# Side-chain changes in a minibinder for a Cupriavidus protein

The target is a carboxypeptidase regulatory-like domain-containing protein from Cupriavidus.

Target sequence: MPASWIRRVMLLALPVTVLNLASADNLTLPELPDMRESTGIVYISGGIGTEEVDRMRELAPIFNVRIRFQQESTGASLSDVKVVVLNERNERLLRLETEGPLLYMKMPPGKYLLAMAYQDTVKKQFITVRRAARSMTFTFPEHGI

Starting binder: MINYEIITFENLEELEEYKKSPAFKALVERFSKKSGVPPVVVGSEEDGYLVLRFIKGRFIGFAYSEDTKKWYMLSVDRDEDE

Predicted complex (target, then binder):
């Protein structure tokens, strides 16, 4: 290889026990979040438990949109938030349901609408995405809390 | 089963050299064989972001990070049973 350091993350970051460490398969790892792509947007959601939080933190530099969801009254982490991303032409680019309190996306620079729904509450946010990362927190009420 | 790989490059020149390598060409060929079709290309390196999308959720992405000032290649491979 040339002067660059090439790092394969499969040994420490395998989302499932594929971990090409067959000899290391004796270690039980928590289920790791799945990295996905739609319409050119790469995304990952997770952050349930320390292992996922640590994994998401290692991945964070790759993603220029970093979102946390929390309960409005307590600050408790929320998952199962429905998220839709639309472009300026109101075309749906991405639809997902979060798999933890964190949602990280790599998005082309531009203007977008984030539509987010949790239980009975819908929130919409226009955002301008740049190459520099942007972190955001959204809160939702929760039934019986 | 899902595997991902992340390769970090200090700059665009190193990324471009890797893209010429037999290792990268073999990676693209392997994903193309599993798909049976060539990938769909989305984005551009000029925009700091490029994805080669294959079927069944497989992709190779190239992304620049302003946080680190480095380029990253992400590859996600999935078994057919996933």
């Amino acid at each position: 290889m040339p002067a660059s350091w090439i790092r394969r993350v499969m040994l420490l970051a395998l989302p499932v026990t594929v971990l090409n460490l067959a000899s290391a398969d004796n270690l039980t790892l928590p289920e790791l979040p799945d990295m996905r792509e739609s319409t050119g947007i790469v995304y990952i959601s997770g952050g349930i438990g320390t292992e996922e939080v640590d994994r998401m933190r290692e991945l964070a530099p790759i993603f220029n949109v970093r979102i946390r969801f929390q309960q409005e009254s307590t600050g408790a982490s929320l998952s199962d938030v429905k998220v839709v991303v639309l472009n300026e032409r109101n075309e749906r680019l991405l639809r997902l349901e979060t798999e933890g309190p964190l949602l990280y996306m790599k998005m082309p620079p531009g203007k977008y609408l984030l539509a987010m729904a949790y239980q009975d509450t819908v929130k919409k946010q226009f955002i301008t995405v740049r190459r520099a990362a942007r972190s955001m927190t959204f809160t939702f009420p929760e039934h019986g809390i | 089963m899902i595997n991902y790989e992340i390769i970090t490059f200090e700059n665009l020149e190193e990324l471009e050299e890797y893209k010429k390598s037999p290792a990268f060409k073999a990676l693209v060929e392997r994903f193309s064989k599993k798909s049976g079709v060539p990938p769909v290309v989305v984005g551009s390196e000029e925009d700091g972001y490029l994805v080669l999308r294959f079927i069944k959720g497989r992709f190779i992405g190239f992304a620049y990070s302003e946080d680190t000032k480095k380029w990253y290649m992400l590859s996600v491979d999935r078994d057919e049973d996933e």

All structures and binding effects here are computed rather than measured, and they may be mistaken.

## Step 1: D67R

Binder loop residue D67 forms a salt bridge with target R66. If D67R is made, binding is likely to be far poorer. The model finds no reliable placement for the binder, probably because an attractive charge pair becomes a repulsive one. The starting binder remains the working design.

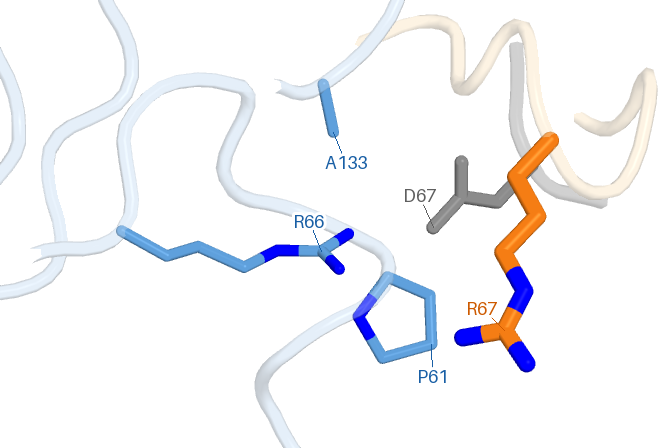
D67R near target P61, R66 and A133, with the old side chain gray, the new one orange and target residues blue. Each close-up shows one of several predicted models, with close polar atoms joined by dashes; some don't hold up in repeat predictions, and the text doesn't count them.

## Step 2: V51L

V51, on the binder's third strand, rests against target E37. V51L seems to enhance predicted affinity greatly, and it is carried forward. Leucine also reaches target G40, and the binder resettles with Y49 against target M107. The longer side chain probably fills space left open beside the glycine.

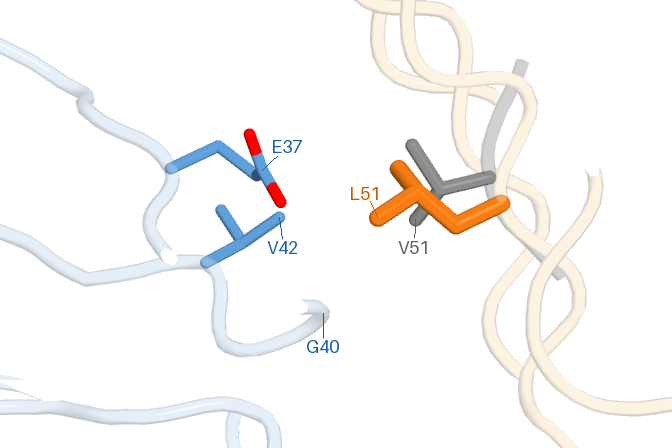
V51L with target E37, G40 and V42.

## Step 3: G61L

G61, on the binder's fourth strand, has no lasting target contact. With G61L, predicted affinity improves, and the change joins the working design. Leucine meets target V42 and K106, plausibly covering a vacant nonpolar patch. The binder readjusts, bringing Y72 against target P61 but losing the hydrogen bond from Y49 to the target's V42 backbone.

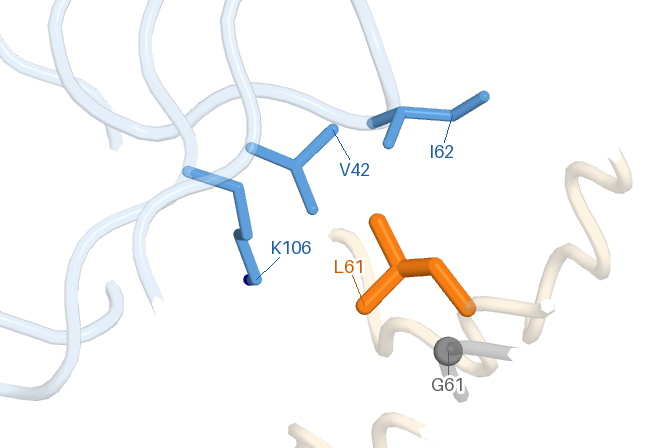
G61L with target V42, I62 and K106.

## Step 4: Y64W

Binder Y64, on the fourth strand, hydrogen-bonds through its backbone to target K106. When Y64W is applied, modelled binding should persist essentially unchanged. Tryptophan keeps the bond, which needs no particular side chain, and adds no contact. The change is set aside.

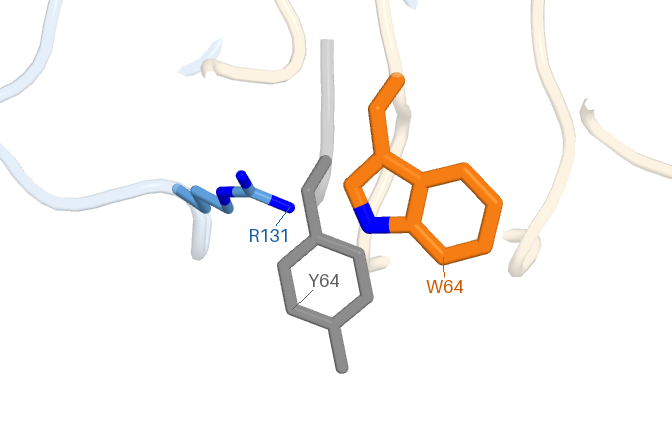
Y64W beside target R131.

## Step 5: I2V

I2, on the binder's first strand, lies against target L32 and M35. If I2V is tested, it is expected to come out about level with the working design. Valine only grazes target D34, but binder F59 meets target M35 as the complex adjusts, so gains may offset losses. I2 stays.

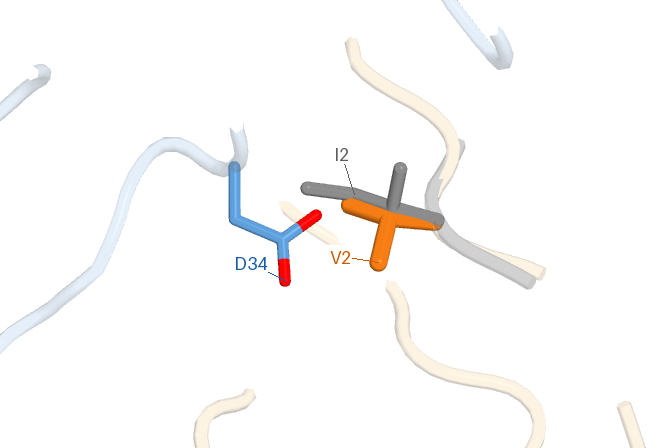
I2V near target D34, with the old binder overlaid on the new pose.

## Step 6: D67E

Binder D67 still pairs with target R66. Relative to the working design, D67E keeps predicted affinity near baseline. Glutamate preserves the salt bridge, suggesting that charge matters more here than length. D67 is retained.

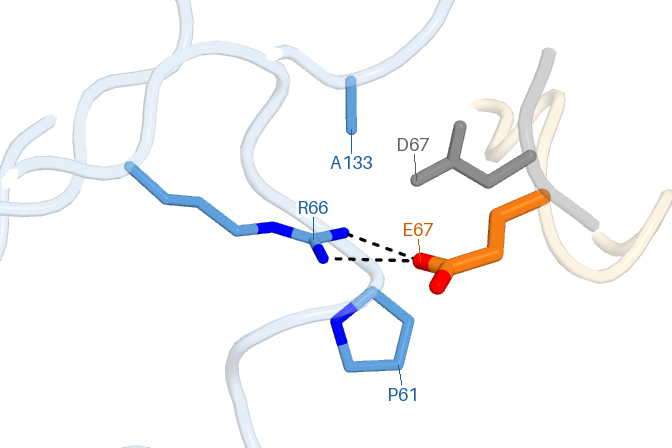
D67E with target P61, R66 and A133.

## Step 7: L74K

L74, on the binder's fifth strand, lightly brushes target V42, L59, I62 and F63. If L74K is made, binding is likely to be much poorer. Lysine reaches target M35, while binder L61 loses target K106. Placing a charge among these nonpolar residues probably costs water contacts that nothing replaces. L74 stays.

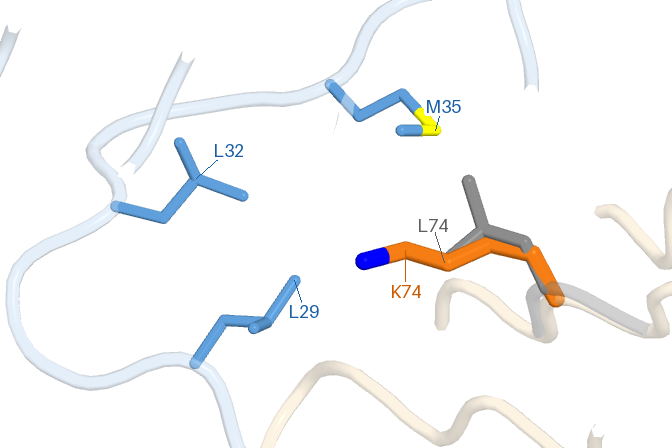
L74K with target L29, L32 and M35, the old binder overlaid on the new pose.

## Step 8: L52Y, Y64W and E66D

Binder L52, on the third strand, has no steady target contact, Y64 bonds to target K106, and loop residue E66 leans on target R131 and A132. Together, L52Y, Y64W and E66D seem to enhance predicted affinity, and all enter the working design.

Y52 remains out of contact. W64 keeps its backbone bond and now lies against target R131, while the shorter D66 touches only A132. Binder G48 also gains a backbone bond to target K106. Aspartate may leave room for tryptophan to meet the arginine, but Y64W alone was neutral, and no single change can be credited.

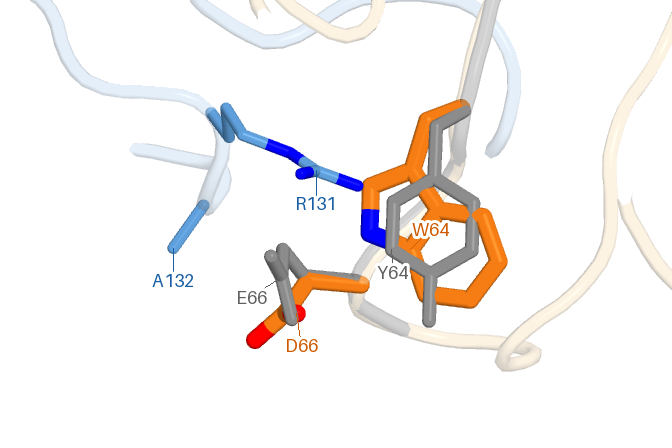
Y64W and E66D with target R131 and A132, the old binder overlaid on the new pose.

## Step 9: D67L, L74F and V76I

Binder D67 pairs with target R66, while L74 and V76, on the fifth strand, touch target M35. With D67L, L74F and V76I, predicted affinity worsens, and none is kept. L67 trades the salt bridge for contact with target P61, F74 adds target L59 and I62, and I76 stays on M35. The lost charge pair is a plausible cause, though the larger side chains may contribute.

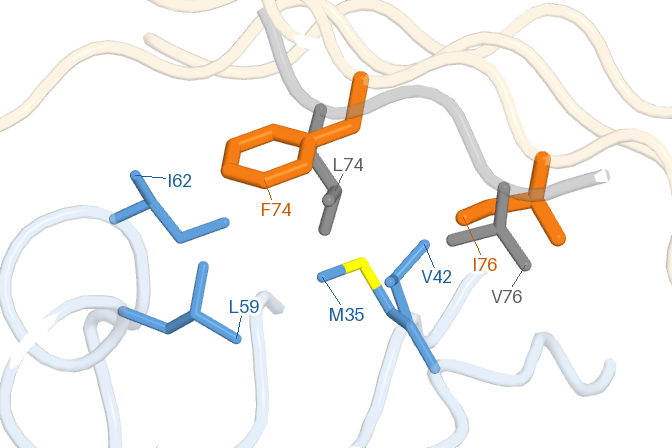
L74F and V76I with target M35, V42, L59 and I62.

## Step 10: G48E, W64K and R78D

Binder G48 and W64 make backbone bonds to target K106, and W64 also touches target R131. Binder R78, on the fifth strand, pairs with target D34 and bonds to the M35 backbone, despite sitting near the like-charged R36. When G48E, W64K and R78D are applied, modelled binding should weaken sharply.

E48 forms a salt bridge with target R131 but loses its backbone bond, K64 keeps only its backbone bond, and D78 disengages. The new charge pair apparently cannot repay these losses. The set is dropped.

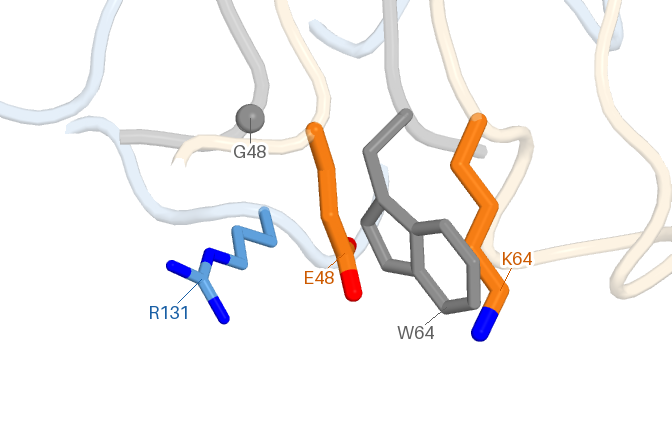
G48E and W64K beside target R131.

## Step 11: R53Y

R53, on the binder's third strand, lies along target E37 and forms a salt bridge with it. If R53Y is tested, it is expected to fall far behind the working design. The binder docks differently, with tyrosine against target M35. The charge pair probably helps fix the binder's position, and R53 stays.

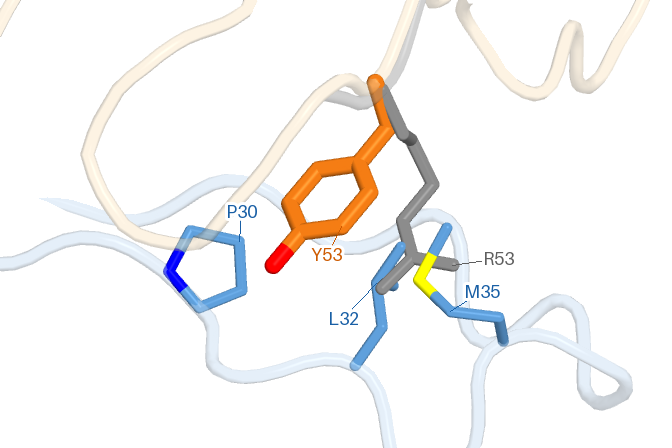
R53Y with target P30, L32 and M35, the old binder overlaid on the new pose.

## Step 12: L15M

L15, in the binder's first helix, makes no steady target contact. Against the working design, L15M holds predicted affinity about at baseline. Methionine is similarly nonpolar and equally uninvolved with the target. It is not adopted.

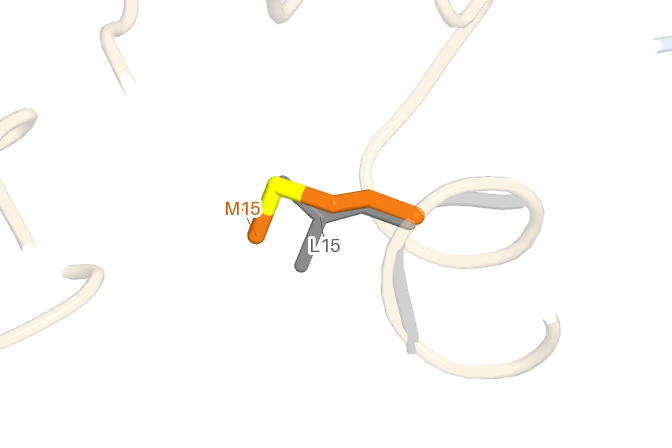
L15M, with the old binder overlaid on the new pose and no target residue close enough to draw.

## Step 13: N3T

N3, on the binder's first strand, has no persistent partner on the target. If N3T is made, binding is likely to be comparable. Threonine finds no partner either, which probably explains the small effect. N3 stays.

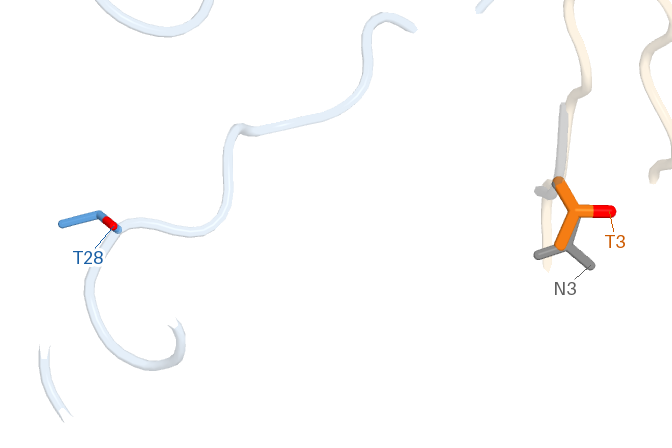
N3T near target T28.

## Step 14: K25L

K25, in the binder's second helix, lies outside the interface. K25L seems to leave predicted affinity intact. Leucine also makes no contact, so this charge appears unimportant for recognition. The working design is unchanged.

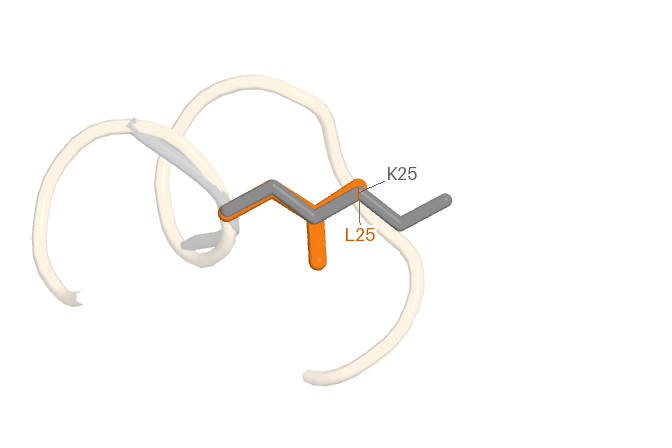
K25L, with the old binder overlaid on the new pose and no target residue within drawing range.

## Step 15: Y4W, F59R and V76I

Binder Y4, on the first strand, touches target L32 and M35. Binder F59, on the fourth, spans target M35, R36, E37 and V42, and V76 adjoins M35. With Y4W, F59R and V76I, predicted affinity worsens greatly.

W4 moves to target R55 and L59, R59 makes no steady contact, and I76 only skims target V42. Losing the broad phenylalanine contact may matter, but the causes cannot be separated. None is kept.

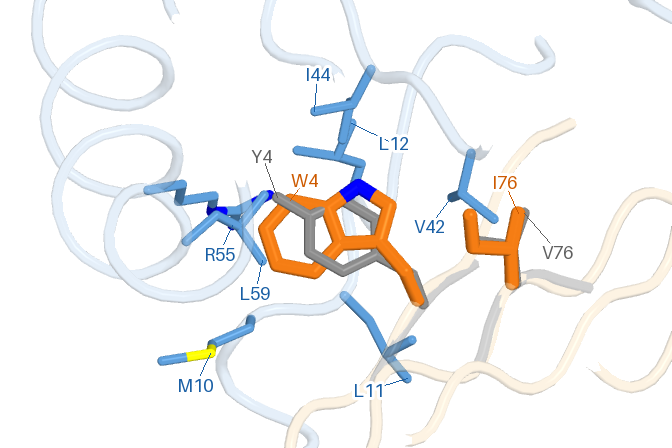
Y4W and V76I with target V42, I44, R55 and L59, the old binder overlaid on the new pose.

## Step 16: I2V

In the current working design, binder I2 only grazes target D34. When I2V is applied, modelled binding should stay much the same. Valine makes the same glancing contact, suggesting that this position contributes little. I2 is retained.

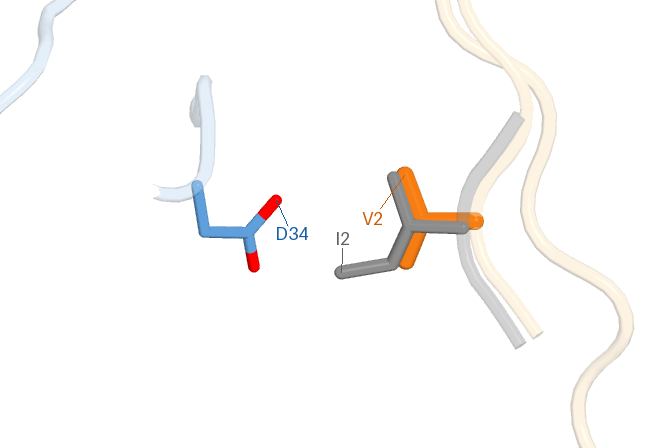
I2V beside target D34, with the old binder overlaid on the new pose.

## Step 17: E45D

Binder loop residue E45 makes marginal contact with target R131. If E45D is tested, it is expected to finish roughly level with the working design. The shorter aspartate loses that contact, which was probably worth little. E45 stays.

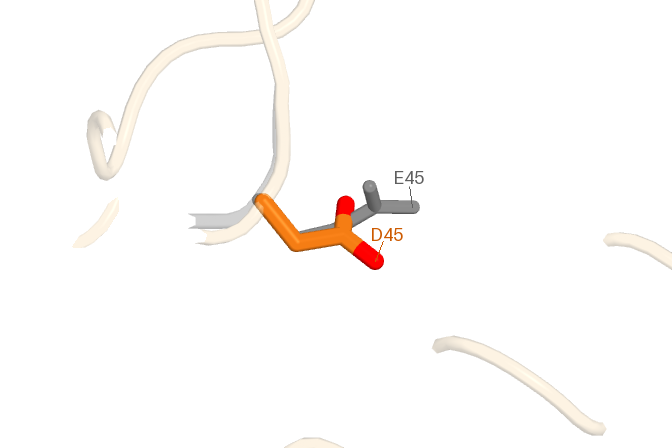
E45D, with the old binder overlaid on the new pose and no target residue near enough to show.

## Step 18: Y49S, L61F and S65V

Binder Y49, on the third strand, bonds to the target's G40 backbone and lies against G40, K106, M107 and P108. Binder L61 touches target V42 and K106, and S65 bonds to the target's P61 backbone. Relative to the working design, Y49S, L61F and S65V lower predicted affinity steeply.

S49 loses all the tyrosine's contacts, F61 keeps the leucine's partners, and V65 gives up the hydrogen bond and touches target I62. The missing ring and hydrogen bonds are likely causes, though none is isolated. The set is dropped.

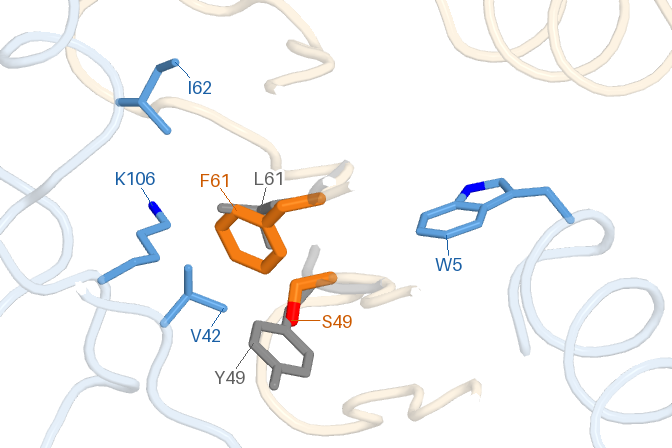
L61F and Y49S with target W5, V42, I62 and K106, the old binder overlaid on the new pose.

## What the target wants from a binder

The best design comes from step 8 and carries V51L, L52Y, G61L, Y64W and E66D. It is predicted to bind far better than the starting binder, with a confidently modelled interface.

Final binder: MINYEIITFENLEELEEYKKSPAFKALVERFSKKSGVPPVVVGSEEDGYLLYRFIKGRFILFAWSDDTKKWYMLSVDRDEDE

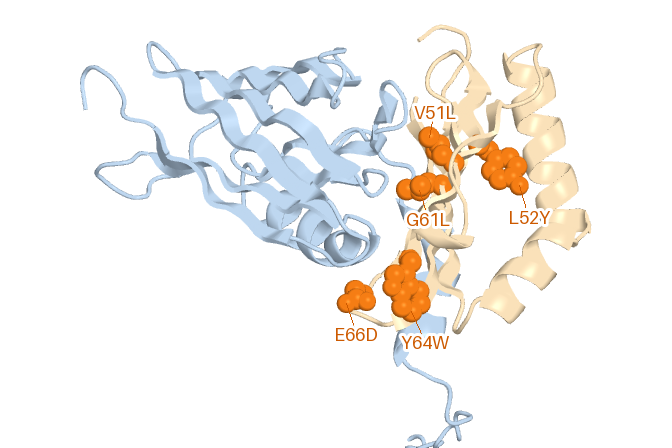
The final complex, with the target pale blue, the binder pale orange and side chains that differ from the start as orange spheres.

The predictions favor leucine at binder positions 51 and 61, covering the target surface around E37, G40, V42 and K106. They favor complementary charges too: binder R53 opposite target E37, and aspartate or glutamate at binder 67 opposite target R66. Binder 74, near target M35, is best kept nonpolar.

Binder Y49 and F59 supply broad aromatic contacts, S65 a hydrogen bond to the target's backbone, and R78 a salt bridge to target D34, although each was altered only alongside other residues. Y52, W64 and D66 are likewise supported as a group.

The predictions disfavor arginine at binder 67, lysine at 74 and tyrosine at 53, as well as combinations that strip away the aromatic contacts or salt bridges. Binder positions 2, 3, 15, 25 and 45 tolerate the substitutions tried but show no predicted gain.